The target was a rhodanese-like domain-containing protein from Cytophagales.

Target sequence: MEKRKIICIVLLALTYSACAQTEYDRKLKSLYRNSVKTIKPADLKELVTKGEKITILDTRAPEEFSVSHLKGAQFLNYDSYSTEDLKKLPKNEKIIVYCSVGYRSERVGEKLQKLGYQNVYNIYGGIFEWKNEGMPVVNRQNQLTDSVHTYNKNWSKWLTRGVKVY

Starting minibinder sequence: QDREEAFEAVRRRLRRRYRRRLRQDIEFEERFDREAEELEEPFLSGTVTARQLARAIDSLMSQ

Predicted complex (target, then binder):
């Protein structure tokens, strides 16, 4: 029983995880206009590790940001931001936008591109994908936390790691 | 500049009005954003007033 049963259990768990990611990728495909280039969480982490000068812009709601966000992210309230808020961002470095799954941030990225920002990237799968890949988030006190706001209850299924808040 | 700020003010007000539904229904949020995007240039050019912009979005969101 032992080795064959353990191998089967591990294989079943691996296929279940792959199916869940495939469903998430399919949902993202239905939401994205593909108007803004994407960057994978692992590639963004590499840029940060190399010390590349970037701006990370959290384009969610205040209550979402307060639960947790990427370390160093600047907050932009999607419901109320202005063009003047966007014009303050530096034009000579990469601007990385994200939200929960990448929909809202794609809209902000489009606006930035219209304003002449040439190096705008949307985090593929948003903070959900970031957390699902095991990457860290911080609260407002800049302390590591396992909590992520999932936008609502229905969308919480797309977050597969951490503590869901909605 | 003034009309741009006025557009943003109308957008903020309408997003507040529809916040619950926007938060619960992504297809509704996508439709809201698309409609607002299509009406932005008519508003900025003066073809549409702030009241007309709000009414047009409200009418579209009721379909």
């Amino acid at each position: 029983m032992e080795k064959r049963k353990i191998i089967c259990i591990v294989l079943l768990a691996l296929t279940y995880s792959a199916c869940a990611q495939t469903e998430y990728d399919r949902k993202l495909k239905s939401l994205y206009r593909n108007s803004v280039k994407t960057i994978k969480p692992a590639d963004l982490k590499e840029l940060v590790t190399k010390g590349e000068k970037i701006t990370i812009l959290d384009t969610r709601a205040p209550e979402e940001f307060s639960v947790s966000h990427l370390k160093g992210a600047q907050f932009l309230n999607y419901d109320s931001y202005s063009t003047e808020d966007l014009k303050k961002l530096p034009k000579n470095e990469k601007i990385i936008v994200y939200c929960s799954v990448g929909y809202r941030s794609e809209r902000v990225g489009e606006k930035l591109q219209k304003l002449g920002y040439q190096n705008v990237y949307n985090i593929y799968g948003g903070i959900f994908e970031w957390k699902n890949e095991g990457m860290p988030v911080v609260n407002r006190q800049n302390q590591l936390t396992d909590s992520v706001h999932t936008y609502n209850k229905n969308w919480s299924k797309w977050l597969t790691r951490g503590v869901k808040v909605y | 500049q003034d009309r741009e700020e006025a557009f943003e003010a109308v957008r903020r007000r309408l997003r507040r009005r529809y916040r619950r539904r926007l938060r619960q229904d992504i297809e509704f949020e996508e439709r809201f954003d698309r409609e607002a995007e299509e009406l932005e240039e008519p508003f900025l050019s003066g073809t549409v007033t702030a009241r007309q912009l709000a009414r047009a979005i409200d009418s579209l969101m009721s379909q």

All structures and effects on binding described here were computed, not measured.

## Trial 1: Position 33

Predicted binding after Asp33→Phe was far worse than that of the starting design, the initial reference. In the binder's second helix, Asp33 had hydrogen-bonded to the target's Tyr78 and Tyr103. Phenylalanine cannot make such bonds, which may explain why the mutant could not be placed reliably on the target.

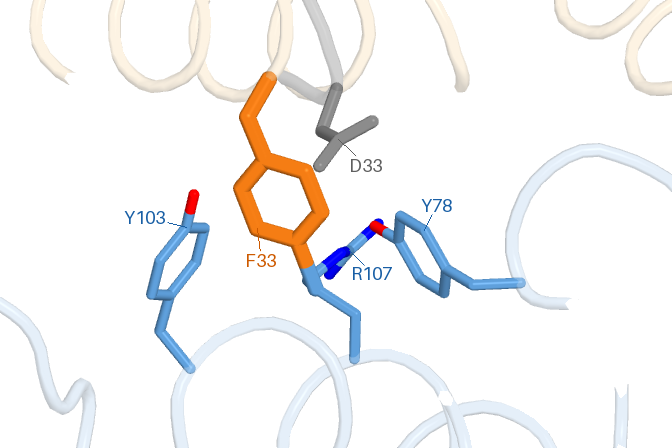
Asp33→Phe beside the target's Tyr78, Tyr103 and Arg107, with the old side chain in gray, the new in orange and target residues in blue. Dashes in these pictures mark polar contacts in a single prediction; the text goes by what most predictions agree on, which may be fewer bonds.

## Trial 2: Positions 4, 22 and 37

Together, Glu4→Lys, Leu22→Arg and Glu37→Gln sharply reduced predicted binding. Binder residues 4, 22 and 37 had engaged the target's Thr83, Tyr151 and Arg33, respectively. Each mutation made the binder more positive, perhaps unfavorably near basic target residues, but the mutant's placement was uncertain and no single cause could be identified.

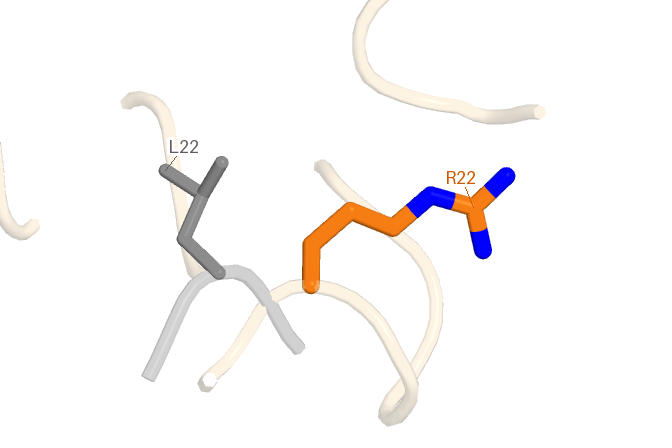
Leu22→Arg, overlaid on the earlier design's pose, with no target residue close enough to be drawn.

## Trial 3: Positions 12, 22 and 33

With Arg12→Tyr, Leu22→Met and Asp33→Ala, modelled recognition of the target deteriorated severely. The binder's Tyr12 lay against the target's Asp79 as well as Ser80, and Met22 kept the backbone hydrogen bond to Tyr151. Ala33, however, only grazed the target tyrosines that aspartate had bonded, making it the likeliest cause, though not an isolated one.

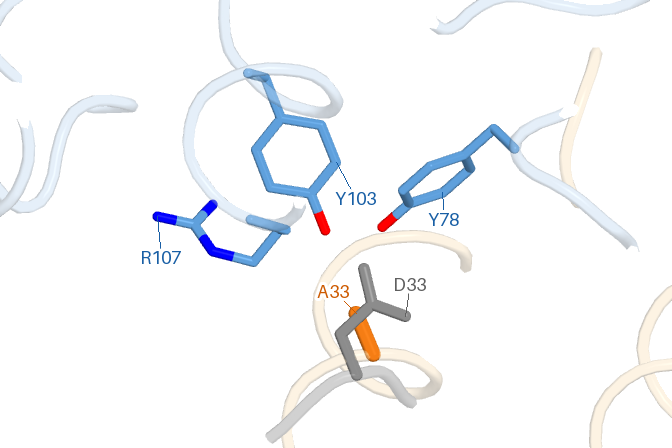
Asp33→Ala with the target's Tyr78, Tyr103 and Arg107.

## Trial 4: Position 40

Glu40→Asn made the binder far inferior to the reference in predicted binding. Glu40, in the second helix, had formed a salt bridge with the target's Lys111, whereas the shorter, neutral asparagine found no lasting partner. Charge, reach or both apparently mattered here.

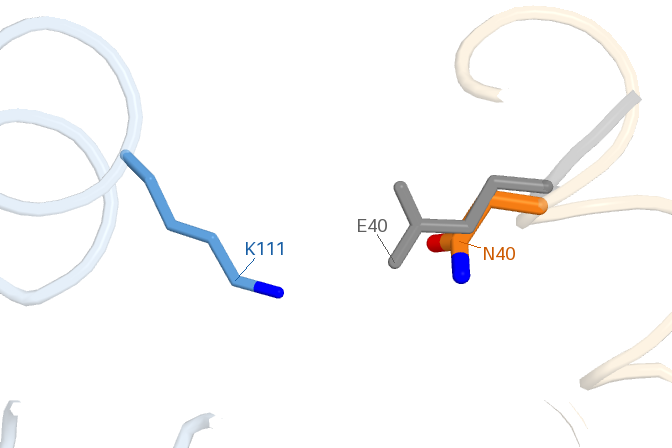
Glu40→Asn with the target's Lys111.

## Trial 5: Position 37

Glu37→Ile was examined next, and predicted binding was greatly diminished by it. The binder's glutamate had paired with the target's Arg33, despite lying near the like-charged Glu110. No dependable binding mode emerged with isoleucine, suggesting that the salt bridge outweighed any repulsion.

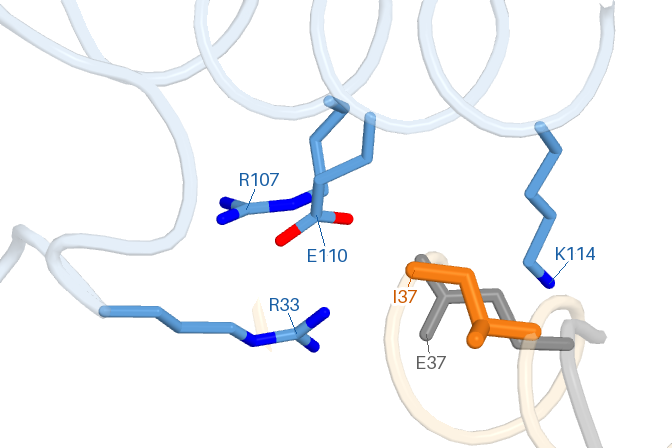
Glu37→Ile with the target's Arg33, Arg107, Glu110 and Lys114.

## Trial 6: Positions 1, 8 and 23

Predicted binding after Gln1→Arg, Glu8→Met and Arg23→Glu was much weaker than that of the reference, and the complex was poorly defined. The binder's Gln1 had hydrogen-bonded to the target's Glu84, and Glu8 to Thr83, while Arg23 had formed a salt bridge with Glu63. Reversing the charge at position 23 could have introduced repulsion, but the effects were inseparable.

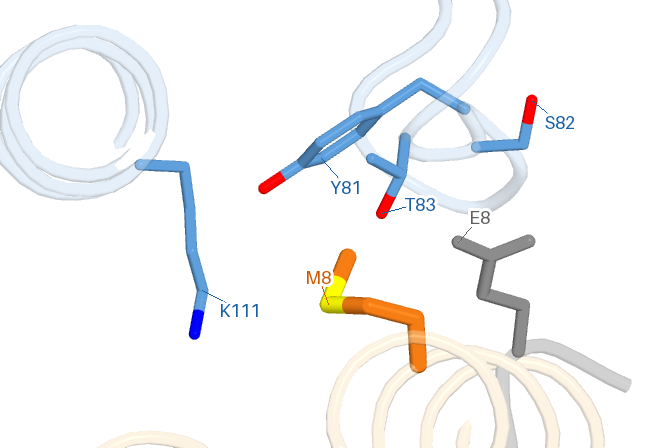
Glu8→Met with the target's Tyr81, Ser82, Thr83 and Lys111.

## Trial 7: Position 4

The effect of Glu4→His was to reduce predicted binding. Near the start of the first helix, Glu4 had rested against the target's Thr83 and hydrogen-bonded to it. Histidine made no persistent contact, perhaps because its ring lacked the reach and charge of glutamate.

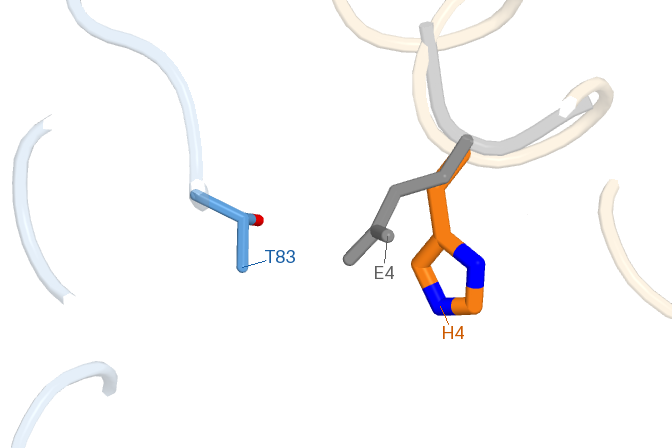
Glu4→His with the target's Thr83.

## Trial 8: Position 30

With Glu30→Gln, modelled recognition improved, and the mutant became the reference. Both side chains lay against the target's Tyr103 from the second helix, so the contacts did not explain the gain. A neutral amide may be less costly to shield from water than a carboxylate.

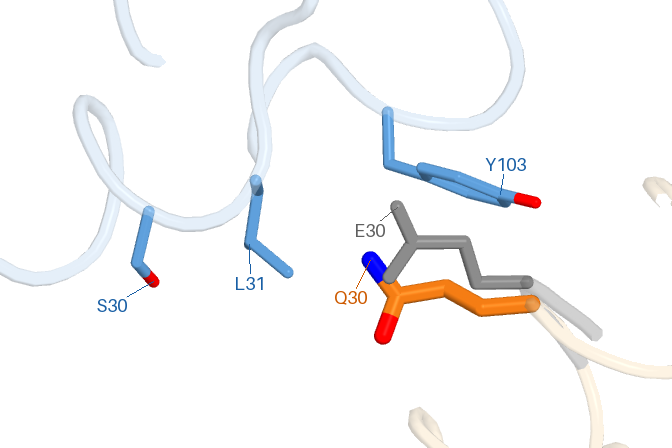
Glu30→Gln with the target's Ser30, Leu31 and Tyr103.

## Trial 9: Position 24

Gln24→Glu left the binder on par with the reference in predicted binding and was not retained. Either residue, late in the first helix, merely brushed the target's Asn152, so the added charge presumably had little to act on.

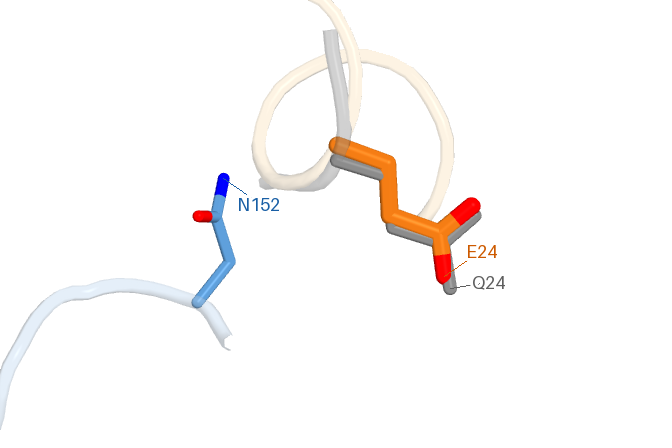
Gln24→Glu with the target's Asn152.

## Trial 10: Position 33

When Asp33→Trp was examined, predicted binding fell steeply. Tryptophan pressed against the target's Tyr78 and Arg107 but lost aspartate's hydrogen bonds, and the binder's Glu29 switched its own bond from Tyr151 to Tyr78. As with phenylalanine, aromatic bulk seemed a poor substitute for a hydrogen-bond acceptor.

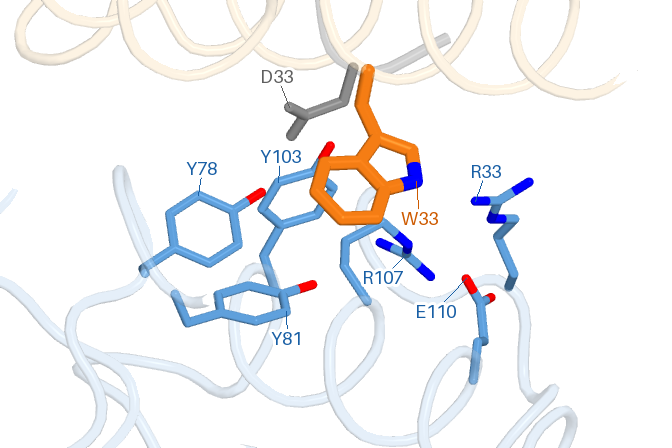
Asp33→Trp with the target's Arg33, Tyr78, Tyr81, Tyr103, Arg107 and Glu110.

## Trial 11: Positions 8, 11 and 12

Predicted binding after Glu8→Asn, Arg11→Ser and Arg12→Trp was far poorer than that of the reference. These first-helix residues had held the target segment from Tyr78 to Thr83, with Arg11 hydrogen-bonding to its backbone. Serine was probably too short to do likewise, although with no reliable model of the complex, any of the mutations could have been responsible.

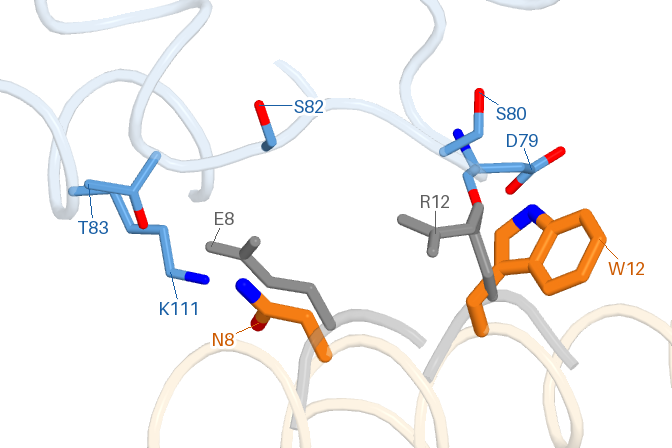
Arg12→Trp and Glu8→Asn with the target's Asp79, Ser80, Ser82, Thr83 and Lys111.

## Trial 12: Position 34

Arg34→Asp boosted predicted binding and was carried into a new reference. The second-helix arginine had lacked a stable partner, whereas aspartate formed salt bridges with the target's Arg33 and Arg107. The binder's Glu37 also gained a bridge to Arg107. The improvement most likely came from matching the charge of this basic patch.

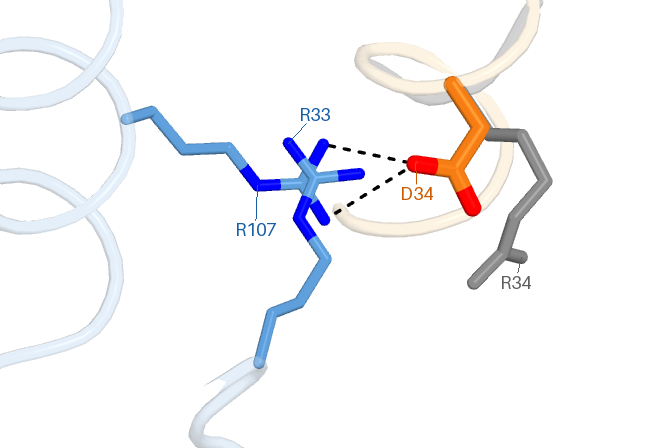
Arg34→Asp with the target's Arg33 and Arg107.

## Trial 13: Positions 22, 26 and 29

With Leu22→Ile, Ile26→Trp and Glu29→Tyr, modelled recognition deteriorated drastically. The binder's Ile26 had nestled against the target's Leu31, Tyr103 and Trp155, while Leu22 and Glu29 had hydrogen-bonded to Tyr151. The larger rings may have crowded this aromatic surface, but the mutant's position was too uncertain to tell.

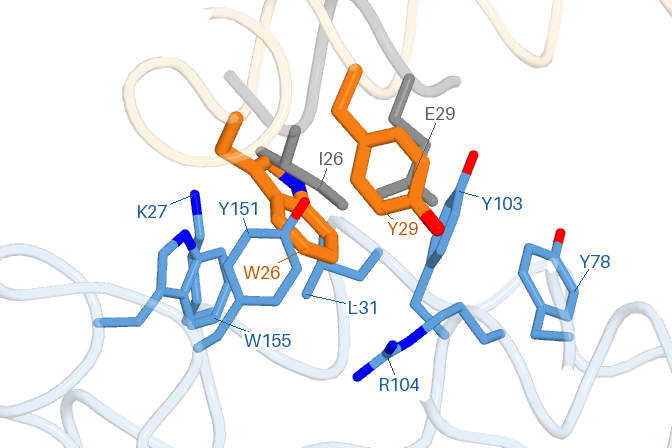
Ile26→Trp and Glu29→Tyr with the target's Lys27, Leu31, Tyr78, Tyr103, Arg104, Tyr151 and Trp155.

## Trial 14: Positions 8, 19 and 33

Glu8→Ala, Arg19→Lys and Asp33→Glu left predicted binding level with the reference and were not kept. The binder's Ala8 still touched the target's Ser82 but no longer bonded Thr83, Lys19 lost the salt bridge to Glu63, and Glu33 bonded Tyr78 but not Tyr103. New interactions may have compensated, including a salt bridge from the binder's Glu4 to the target's Lys87. Unlike the nonpolar replacements at position 33, glutamate preserved a carboxylate.

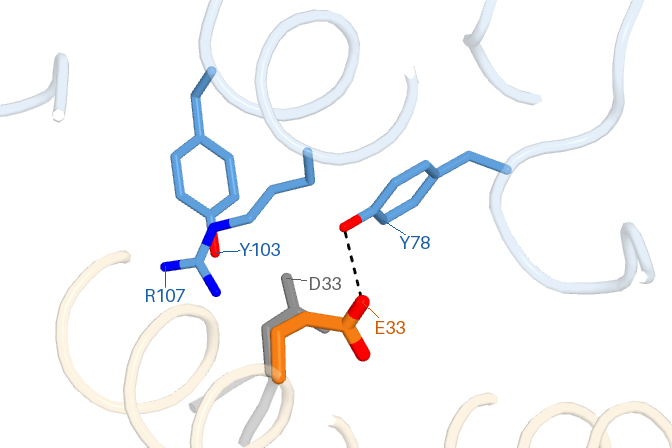
Asp33→Glu with the target's Tyr78, Tyr103 and Arg107.

## Trial 15: Position 30

Gln30→Asn was then examined, and predicted binding was diminished by it. The shorter amide hydrogen-bonded to the target's Arg107 but gave up the packing against Tyr103. Taken with trial 8, this suggested that the position needed glutamine's length as well as its neutrality.

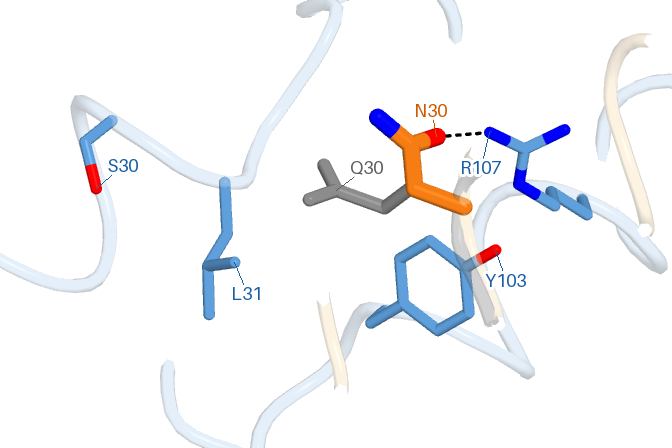
Gln30→Asn with the target's Ser30, Leu31, Tyr103 and Arg107.

## Trial 16: Position 37

Predicted binding after Glu37→Asp was comparable to that of the reference, so glutamate stayed. Aspartate kept the salt bridges to the target's Arg33 and Arg107 and added another to Lys111, while remaining near Glu110. Negative charge appeared to matter more than length here.

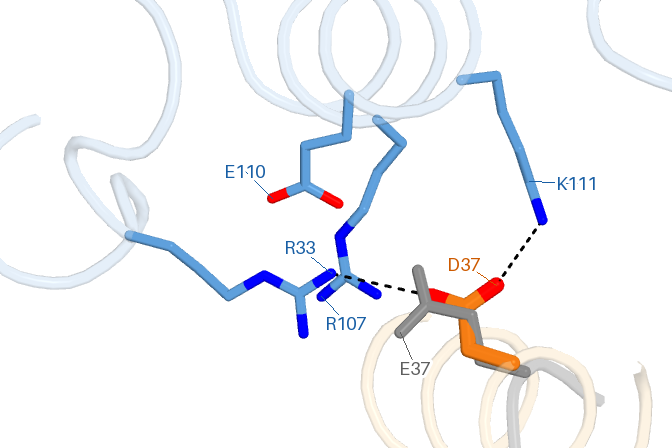
Glu37→Asp with the target's Arg33, Arg107, Glu110 and Lys111.

## Trial 17: Position 12

Arg12→Lys left predicted binding essentially as it was and was not adopted. Both long, basic side chains lay against the target's Ser80 from the first helix, a contact that apparently did not require arginine's guanidinium group.

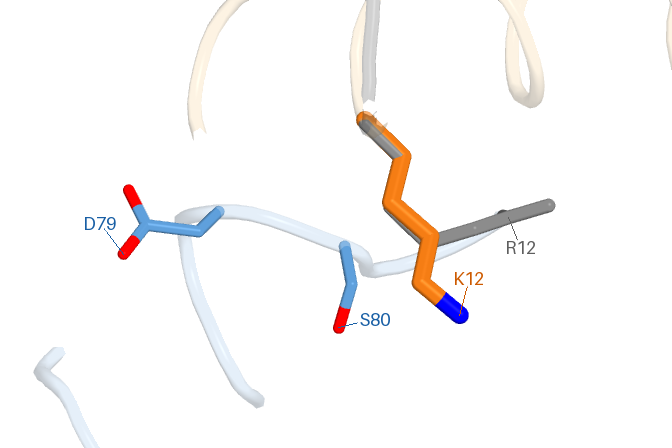
Arg12→Lys with the target's Asp79 and Ser80.

## Trial 18: Position 29

With Glu29→Met, modelled recognition continued largely unaltered, and the reference stood. Methionine, in the second helix, kept the contact with the target's Tyr103 and exchanged the hydrogen bond to Tyr151 for packing against Tyr151 and Arg104. The binder's Arg23 meanwhile lost its packing against Tyr151, so gains and losses may have cancelled.

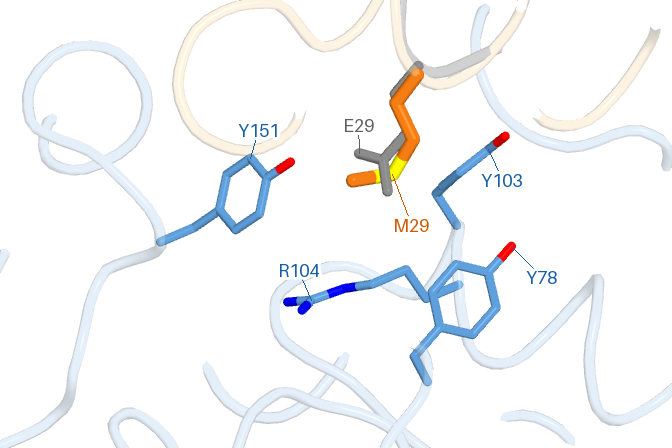
Glu29→Met with the target's Tyr78, Tyr103, Arg104 and Tyr151.

## Trial 19: Positions 8, 23 and 29

Glu8→Asp, Arg23→Tyr and Glu29→Met made the binder superior to the reference in predicted binding, and all were retained. The binder's Asp8 preserved the contacts with the target's Ser82 and Thr83. Tyr23 gave up the salt bridge to Glu63 but packed against Ala61, Asp79 and Tyr151 and hydrogen-bonded to Asp79 and Arg104, while Met29 now also reached Tyr78. Since methionine alone had been neutral, tyrosine's mix of ring and hydroxyl was a plausible source of the gain, though it was never tested separately.

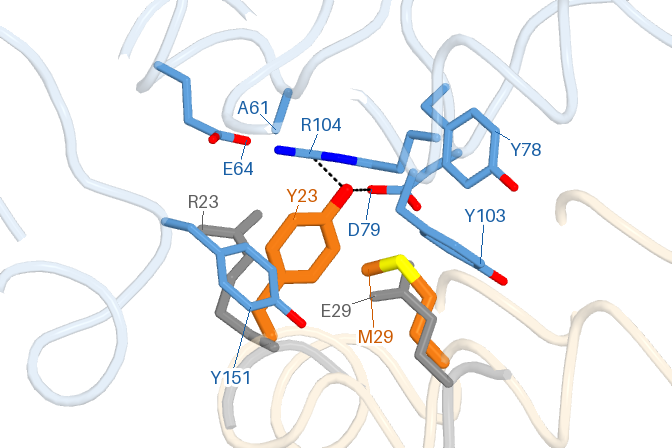
Arg23→Tyr and Glu29→Met with the target's Ala61, Glu64, Tyr78, Asp79, Tyr103, Arg104 and Tyr151.

## The resulting design

The best design overall combined Glu8→Asp, Arg23→Tyr, Glu29→Met, Glu30→Gln and Arg34→Asp. Its interface was modelled with confidence, and its predicted binding far exceeded that of the starting design.

Final sequence: QDREEAFDAVRRRLRRRYRRRLYQDIEFMQRFDDEAEELEEPFLSGTVTARQLARAIDSLMSQ

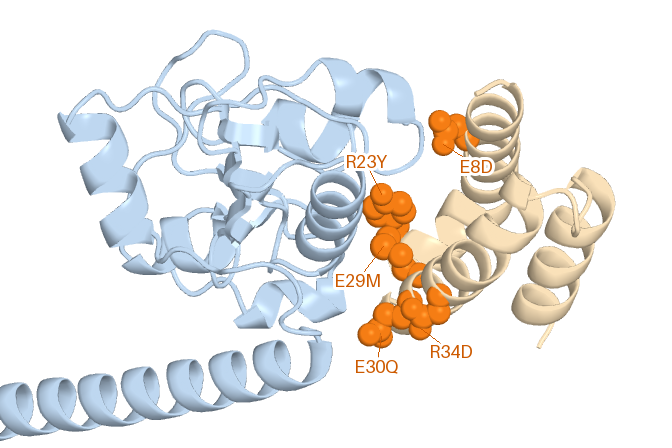
The final complex, with the target in pale blue, the binder in pale orange and the side chains that differ from the start as orange spheres.

The predictions favored an acidic face on the binder's second helix. Carboxylates at positions 34, 37 and 40 met the target's Arg33, Arg107 and Lys111, and another at position 33 accepted hydrogen bonds from Tyr78 and Tyr103. Against the target's aromatic surface, the preferred design placed isoleucine at 26, methionine at 29, where glutamate also served on its own, and glutamine at 30.

Along the first helix, the favored design presented acids at positions 4 and 8 toward the target's Thr83 and Lys87, and arginines at 11, 15 and 19 toward the Tyr78 backbone, Asp79 and Glu63. Tyrosine at 23 bridged the target's Asp79 and Arg104, and position 12 accepted arginine or lysine. Support here was less direct, since most of these positions were changed only in combination, if at all.

The predictions argued against aromatic residues at binder position 33, loss of the acid at 4, 37 or 40, arginine at 34, and a shortened or acidic side chain at 30.